# Fitting a nanobody to the helices and loops of a receiver protein

A patch that mixes hydrocarbon with polar groups poses a double problem. A binder must cover the nonpolar side chains while finding partners for any polar atoms it removes from water. The target here was a response regulator receiver protein from Pseudomonadota, and the binder was a nanobody (VHH).

Target sequence: MKLKTVLIIDDSKASQHLTKYAIEFFDPTIKVLQVYDGKEALELLATLETQPDLIFLDINMPAMNGHEFLDAFSQKGYKSSVVIMLTSSDQEKDKQRSMSFDCVKKYIIKPLEQAHLQEITESYADWSASLNTPSDDS

Starting nanobody: QVQLAESGGGLVQPGGSLRLSCSASGGWDSIKLMGWYRQAPGKQRELVASILFYGGGLTNYADSVKGRFTISRDNVEKRVYLEMNNLKPEDTAVYYCNALTLDDEYWGQGTQVTVSS

Residues are numbered sequentially along each chain, without an antibody numbering scheme. All structures and binding effects described here were computed, and none is an experimental finding.

The target offered a helical face running from Ala14 to Phe25, preceded by Ser12, and a neighboring stretch from Lys110 to Gln114 that included the acidic Glu113. Each step made substitutions in the working design, the best binder so far, and was compared with it.

## CDR2 and CDR3 across the site

Step 1. After Tyr54Leu and Leu100Ile, the binder showed a predicted loss in affinity relative to the starting design. In CDR2, Tyr54 had lain against the target's Pro111 and Glu113, whereas leucine reached only Pro111. In CDR3, isoleucine kept the contacts of Leu100 with target Ala14, His17 and Leu18. The binder's Leu102 also lost a backbone-to-backbone hydrogen bond to target Ser15. Reduced coverage at position 54 may have contributed.

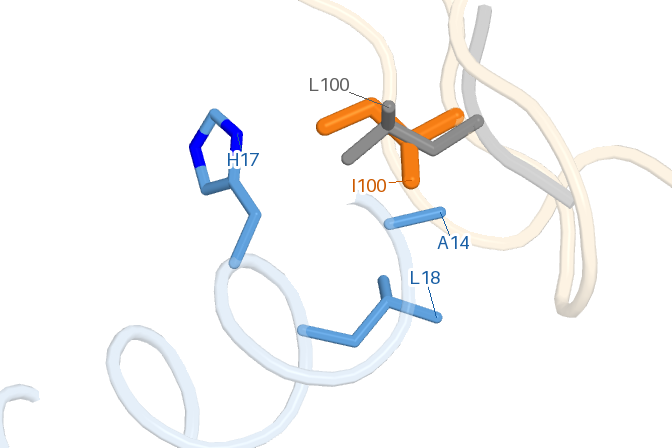
Leu100Ile beside target Ala14, His17 and Leu18, with the old side chain gray, the new one orange and target residues blue. These views use one predicted model apiece and draw its polar contacts as dashes; a bond that most other predictions lack is treated as absent in the text.

Step 2. Under Tyr54Asp and Asp103Thr, the modelled interface became much weaker. Aspartate gave up the ring's packing and put a negative charge near the target's Glu113, a plausible source of repulsion. Binder position 103 only grazed the target with either side chain, and the same Leu102 bond disappeared. The starting design was kept.

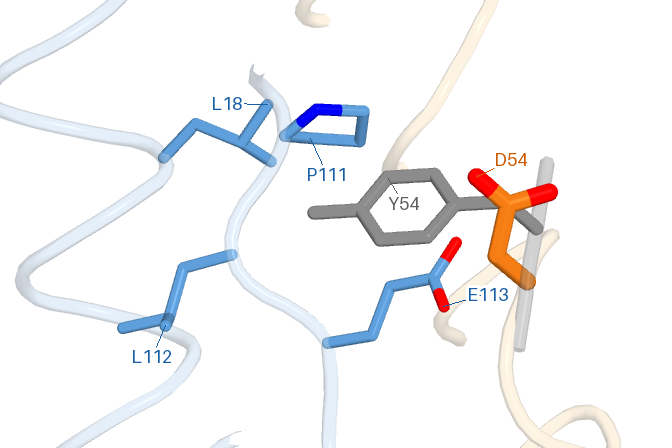
Tyr54Asp with target Leu18, Pro111, Leu112 and Glu113.

Step 3. With Gly55Glu, Leu100Tyr and Thr101Asp, the binder was predicted to grip the target better, and all three were carried forward. Gly55 had made no stable contact, but glutamate packed against target Glu113 and Gln114 and hydrogen-bonded to the Gln114 backbone. Tyr100 laid a broader side chain on target Ala14, His17 and Leu18, while Asp101 stayed peripheral. These features may have outweighed both the like charge near Glu113 and the Leu102 bond, which was lost here too.

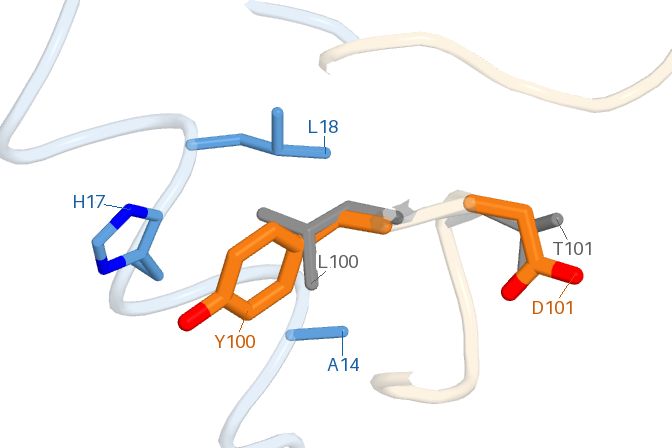
Leu100Tyr and Thr101Asp near target Ala14, His17 and Leu18.

## Around the target's Tyr21 and Pro111

Step 4. The Gly56Glu and Leu58Gly variant had stronger computed binding than the working design, and replaced it. Leu58 had rested on target Phe25 and Gln114; glycine surrendered that packing but hydrogen-bonded through its backbone to target Tyr21. Glu56 merely brushed Phe25, where glycine had made no lasting contact. The binder's Tyr54 gained a hydrogen bond to the target's Leu112 backbone, and Glu55 no longer crowded the charge of Glu113. Removing a side chain may have let CDR2 settle more favorably.

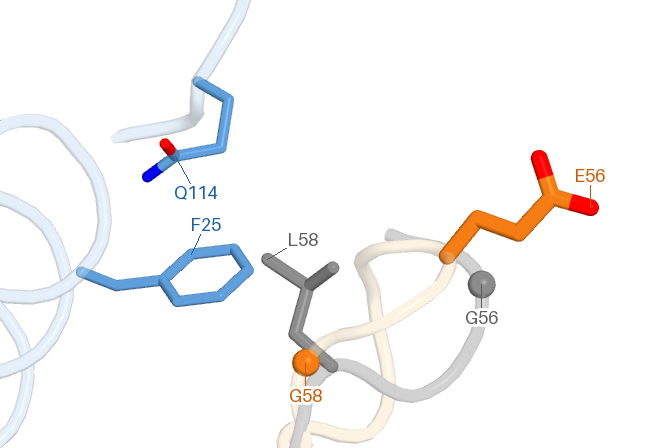
Leu58Gly and Gly56Glu with target Phe25 and Gln114.

Step 5. The binder bearing Tyr54Thr and Tyr100Pro was expected to stick far worse than the working design. It could not be placed reliably on the target, so its contacts were unknown. Both substitutions removed rings that had covered target surface, and proline also restricts the backbone, so either could have been responsible.

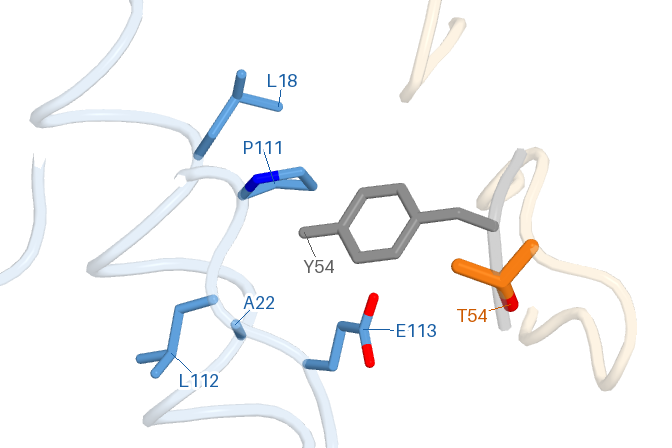
Tyr54Thr laid onto the earlier design's pose, with target Leu18, Ala22, Pro111, Leu112 and Glu113.

Step 6. After Leu52Val, Tyr54Ile and Asp101Tyr, predicted affinity fell sharply, again without a trustworthy model of the complex. In the working design, Leu52 had packed against target Tyr21 and Asp101 had sat at the margin. Valine is shorter than leucine, and isoleucine has neither the ring nor the hydroxyl of Tyr54, so two anchors may have loosened together.

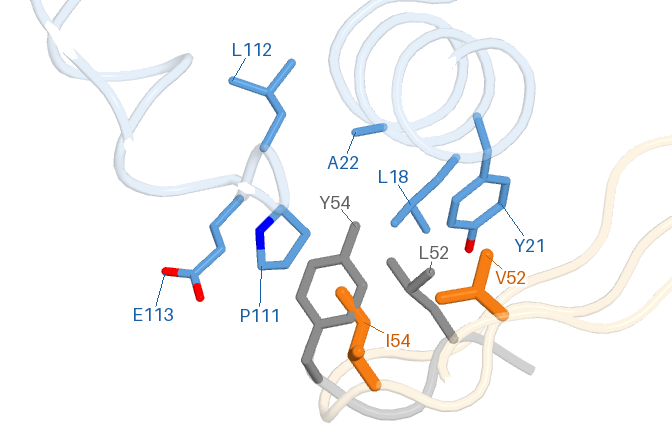
Tyr54Ile and Leu52Val with target Leu18, Tyr21, Ala22, Pro111, Leu112 and Glu113.

Step 7. Under Lys32Leu, Ser50Gly and Gly57Leu, the computed interface became far weaker. In CDR1, leucine kept the contact of Lys32 with target Leu18 and added Pro111, while position 57 still only skimmed target Phe25. Ser50 had both packed against and hydrogen-bonded to target Tyr21; glycine offered just a backbone bond, and the binder's Gly58 lost its own bond to that residue. A poorer fit around Tyr21 was a likely cause.

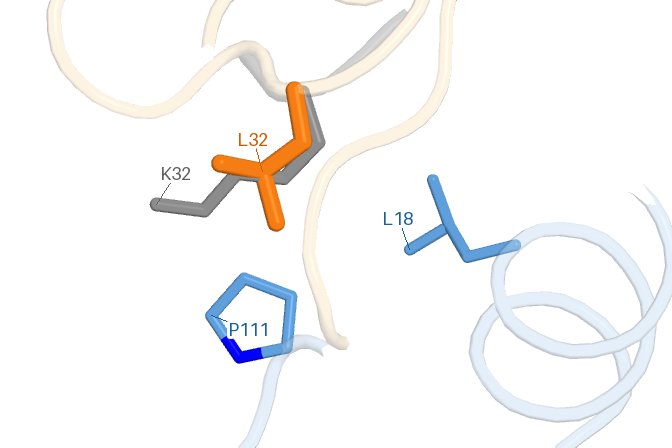
Lys32Leu beside target Leu18 and Pro111.

Step 8. With Leu52Tyr and Glu55Gln, the binder gripped much worse in the prediction. Tyr52 kept the contact with target Tyr21 and added both packing on Ala22 and a hydrogen bond to its backbone. However, Gln55 lacked the bond that glutamate had made to the target's Gln114 backbone, and Gly58 again lost its bond to Tyr21. The larger ring may have gained its contacts by displacing the rest of the loop.

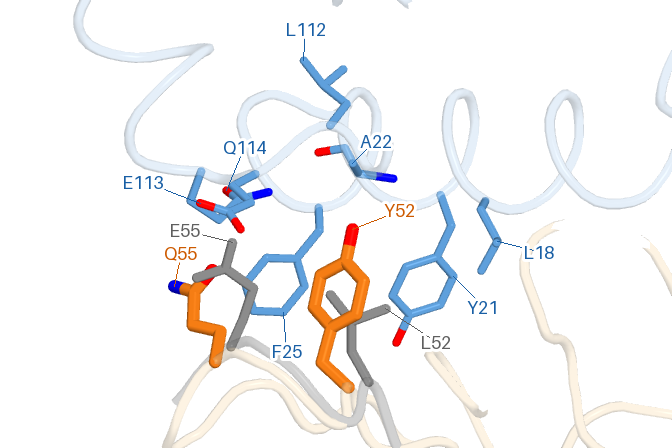
Leu52Tyr and Glu55Gln with target Leu18, Tyr21, Ala22, Phe25, Leu112, Glu113 and Gln114.

Step 9. For the Phe53Leu and Gly57Asp variant, predicted binding was stronger, and it became the working design. Position 53 had no persistent target contact before or after, but Asp57 packed against target Phe25, which glycine had scarcely reached. Elsewhere, Lys32 gained packing on target Pro111, Tyr54 gained packing on Leu112, and Ser50 added a backbone hydrogen bond to Tyr21. Such scattered gains suggested a better-seated binder, though neither substitution could be credited alone.

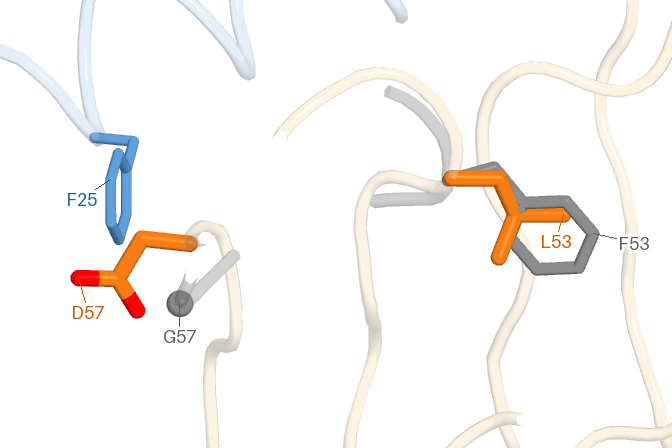
Gly57Asp and Phe53Leu with target Phe25.

## The patch at the target's Ala14, His17 and Leu18

Step 10. The binder bearing Thr59Ile and Tyr100Asn was predicted to stick less well than the working design. Position 59 remained at the fringe of target Tyr21 and Phe25. Asn100 hydrogen-bonded to the target's Ala14 backbone and still touched that residue, but left His17 and Leu18, which tyrosine had covered. The new bond apparently did not repay the lost packing.

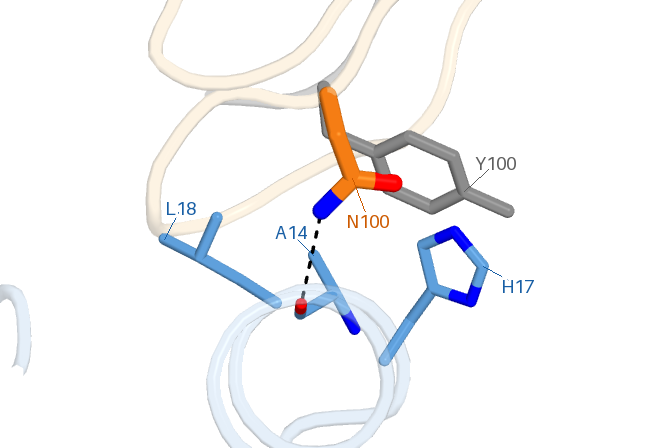
Tyr100Asn beside target Ala14, His17 and Leu18.

Step 11. After Thr59Met and Tyr100Ile, the binder showed a loss in computed affinity. Ile100 covered target Ala14 and His17 but missed Leu18. Met59 made only a glancing contact with target Phe25, and the binder's Asp57 lost its packing there. Nonpolar character alone seemed insufficient at position 100, where a ring may fit better.

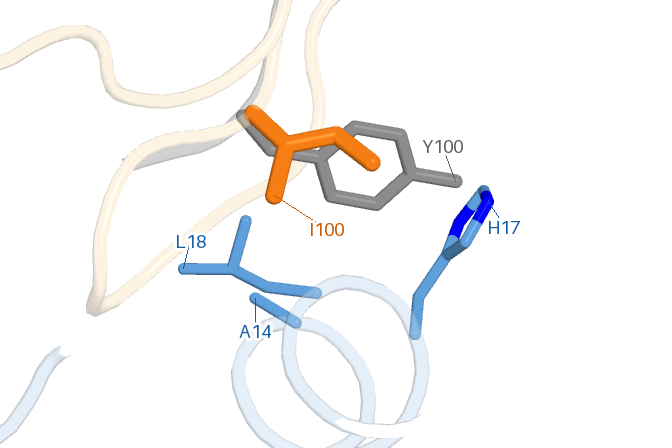
Tyr100Ile beside target Ala14, His17 and Leu18.

## The nonpolar contacts and their margins

Step 12. Under Tyr54Trp and Asp101Gln, the predicted interface became weaker. Tryptophan kept target Pro111 and Glu113 and reached Leu18, but lost both the packing on Leu112 and the hydrogen bond to its backbone. Gln101 stayed as marginal as aspartate, while the binder's Asp103 gained a hydrogen bond to target Ser12. A larger ring seemed unable to replace the tyrosine's particular fit.

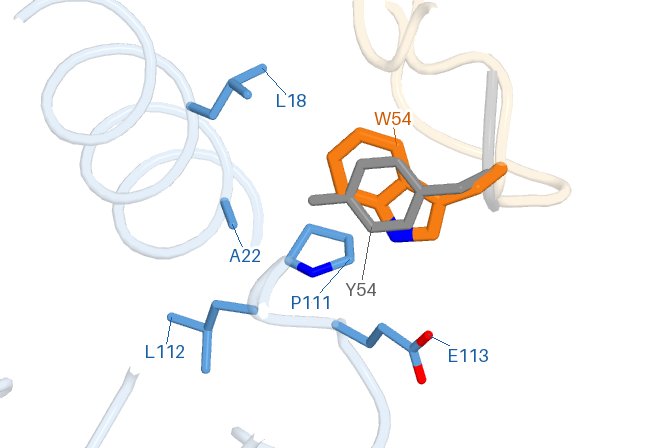
Tyr54Trp with target Leu18, Ala22, Pro111, Leu112 and Glu113.

Step 13. With Leu52Ile and Asp101Arg, the modelled grip was far worse. Isoleucine kept target Tyr21 and added Phe25, and arginine hardly met the target. Despite some new contacts elsewhere, Ser50 lost its side-chain bond to Tyr21, Asp57 left Phe25, and Lys32 left target Pro111. Branching nearer the backbone at position 52 may have shifted CDR2, although the charge reversal at 101 could also have mattered.

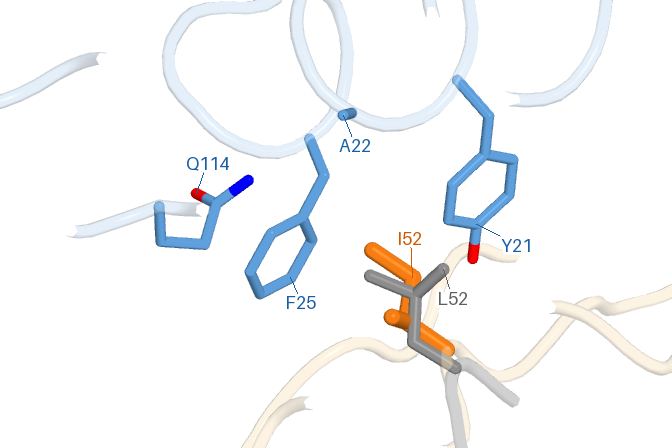
Leu52Ile with target Tyr21, Ala22, Phe25 and Gln114.

Step 14. The Tyr100Pro and Asp101Val variant had much weaker predicted binding than the working design. Proline still touched target Ala14, His17 and Leu18, and valine remained peripheral. Farther away, new contacts formed with target His17 and Phe25, but Lys32 left Leu18, and Tyr54 lost both Pro111 and its bond to Leu112. A reshaped CDR3 may have shifted the whole binder.

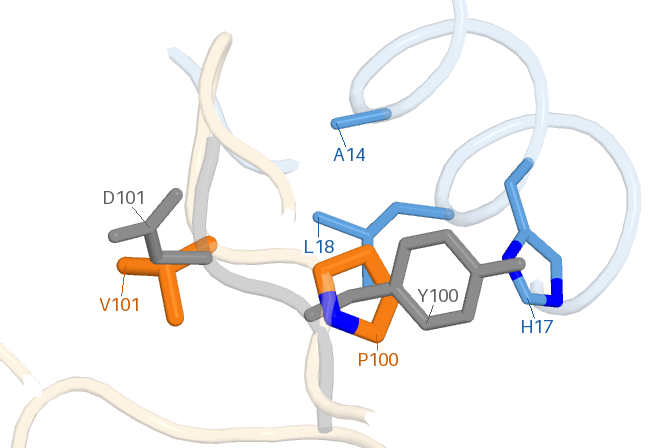
Tyr100Pro and Asp101Val near target Ala14, His17 and Leu18.

Step 15. The binder bearing Leu33Val and Tyr54Phe was expected to stick far worse. In CDR1, valine preserved the contacts of Leu33 with target Leu18 and Tyr21, although framework Asn60 lost its packing on Tyr21. Phenylalanine retained target Pro111 and Glu113, but lost the packing on Leu112 and had no hydroxyl to bond to its backbone. The hydroxyl probably mattered, though the shorter valine may have shared the cost.

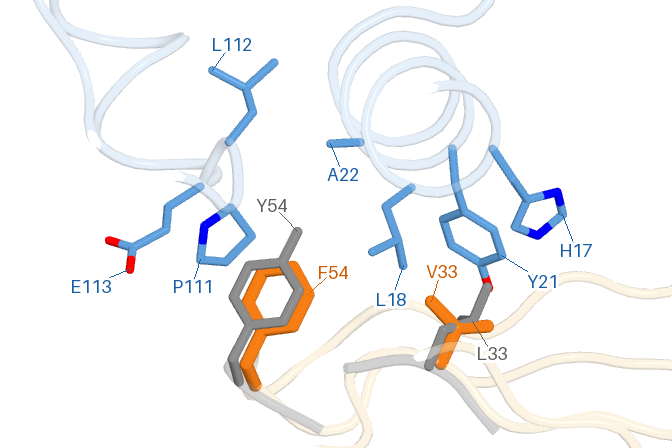
Tyr54Phe and Leu33Val with target His17, Leu18, Tyr21, Ala22, Pro111, Leu112 and Glu113.

## The whole interface

The best design overall came from step 9 and carried Phe53Leu, Gly55Glu, Gly56Glu, Gly57Asp, Leu58Gly, Leu100Tyr and Thr101Asp. It was predicted to bind far better than the starting nanobody, with a confidently modelled interface.

Final nanobody: QVQLAESGGGLVQPGGSLRLSCSASGGWDSIKLMGWYRQAPGKQRELVASILLYEEDGTNYADSVKGRFTISRDNVEKRVYLEMNNLKPEDTAVYYCNAYDLDDEYWGQGTQVTVSS

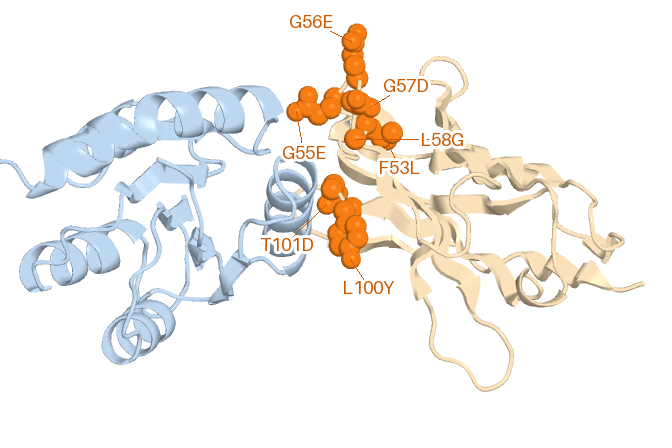
The final complex, with the target pale blue, the binder pale orange and side chains that differ from the start as orange spheres.

Because substitutions always came in groups, preferences at single positions remained inferences. The predictions favored two binder tyrosines: Tyr54, covering target Pro111 through Glu113 and bonding to the Leu112 backbone, and Tyr100, spanning target Ala14, His17 and Leu18. Around target Tyr21, they favored packing from Leu33, Leu52 and Asn60, with hydrogen bonds from the small Ser50 and Gly58. Acidic residues suited the edge of CDR2, where Glu55 bonded to the target's Gln114 backbone and Asp57 met Phe25. The binder's Lys32 lay against target Leu18 and Pro111, while Leu102, never varied, packed on Lys110 and Pro111 and bonded through its backbone to Ser12 and Ser15.

The predictions argued against replacing either tyrosine, especially with aspartate at 54 or proline at 100, against changing the size or branching of Leu52, and against gaining a local contact at the expense of the hydrogen bonds that held CDR2 to the target.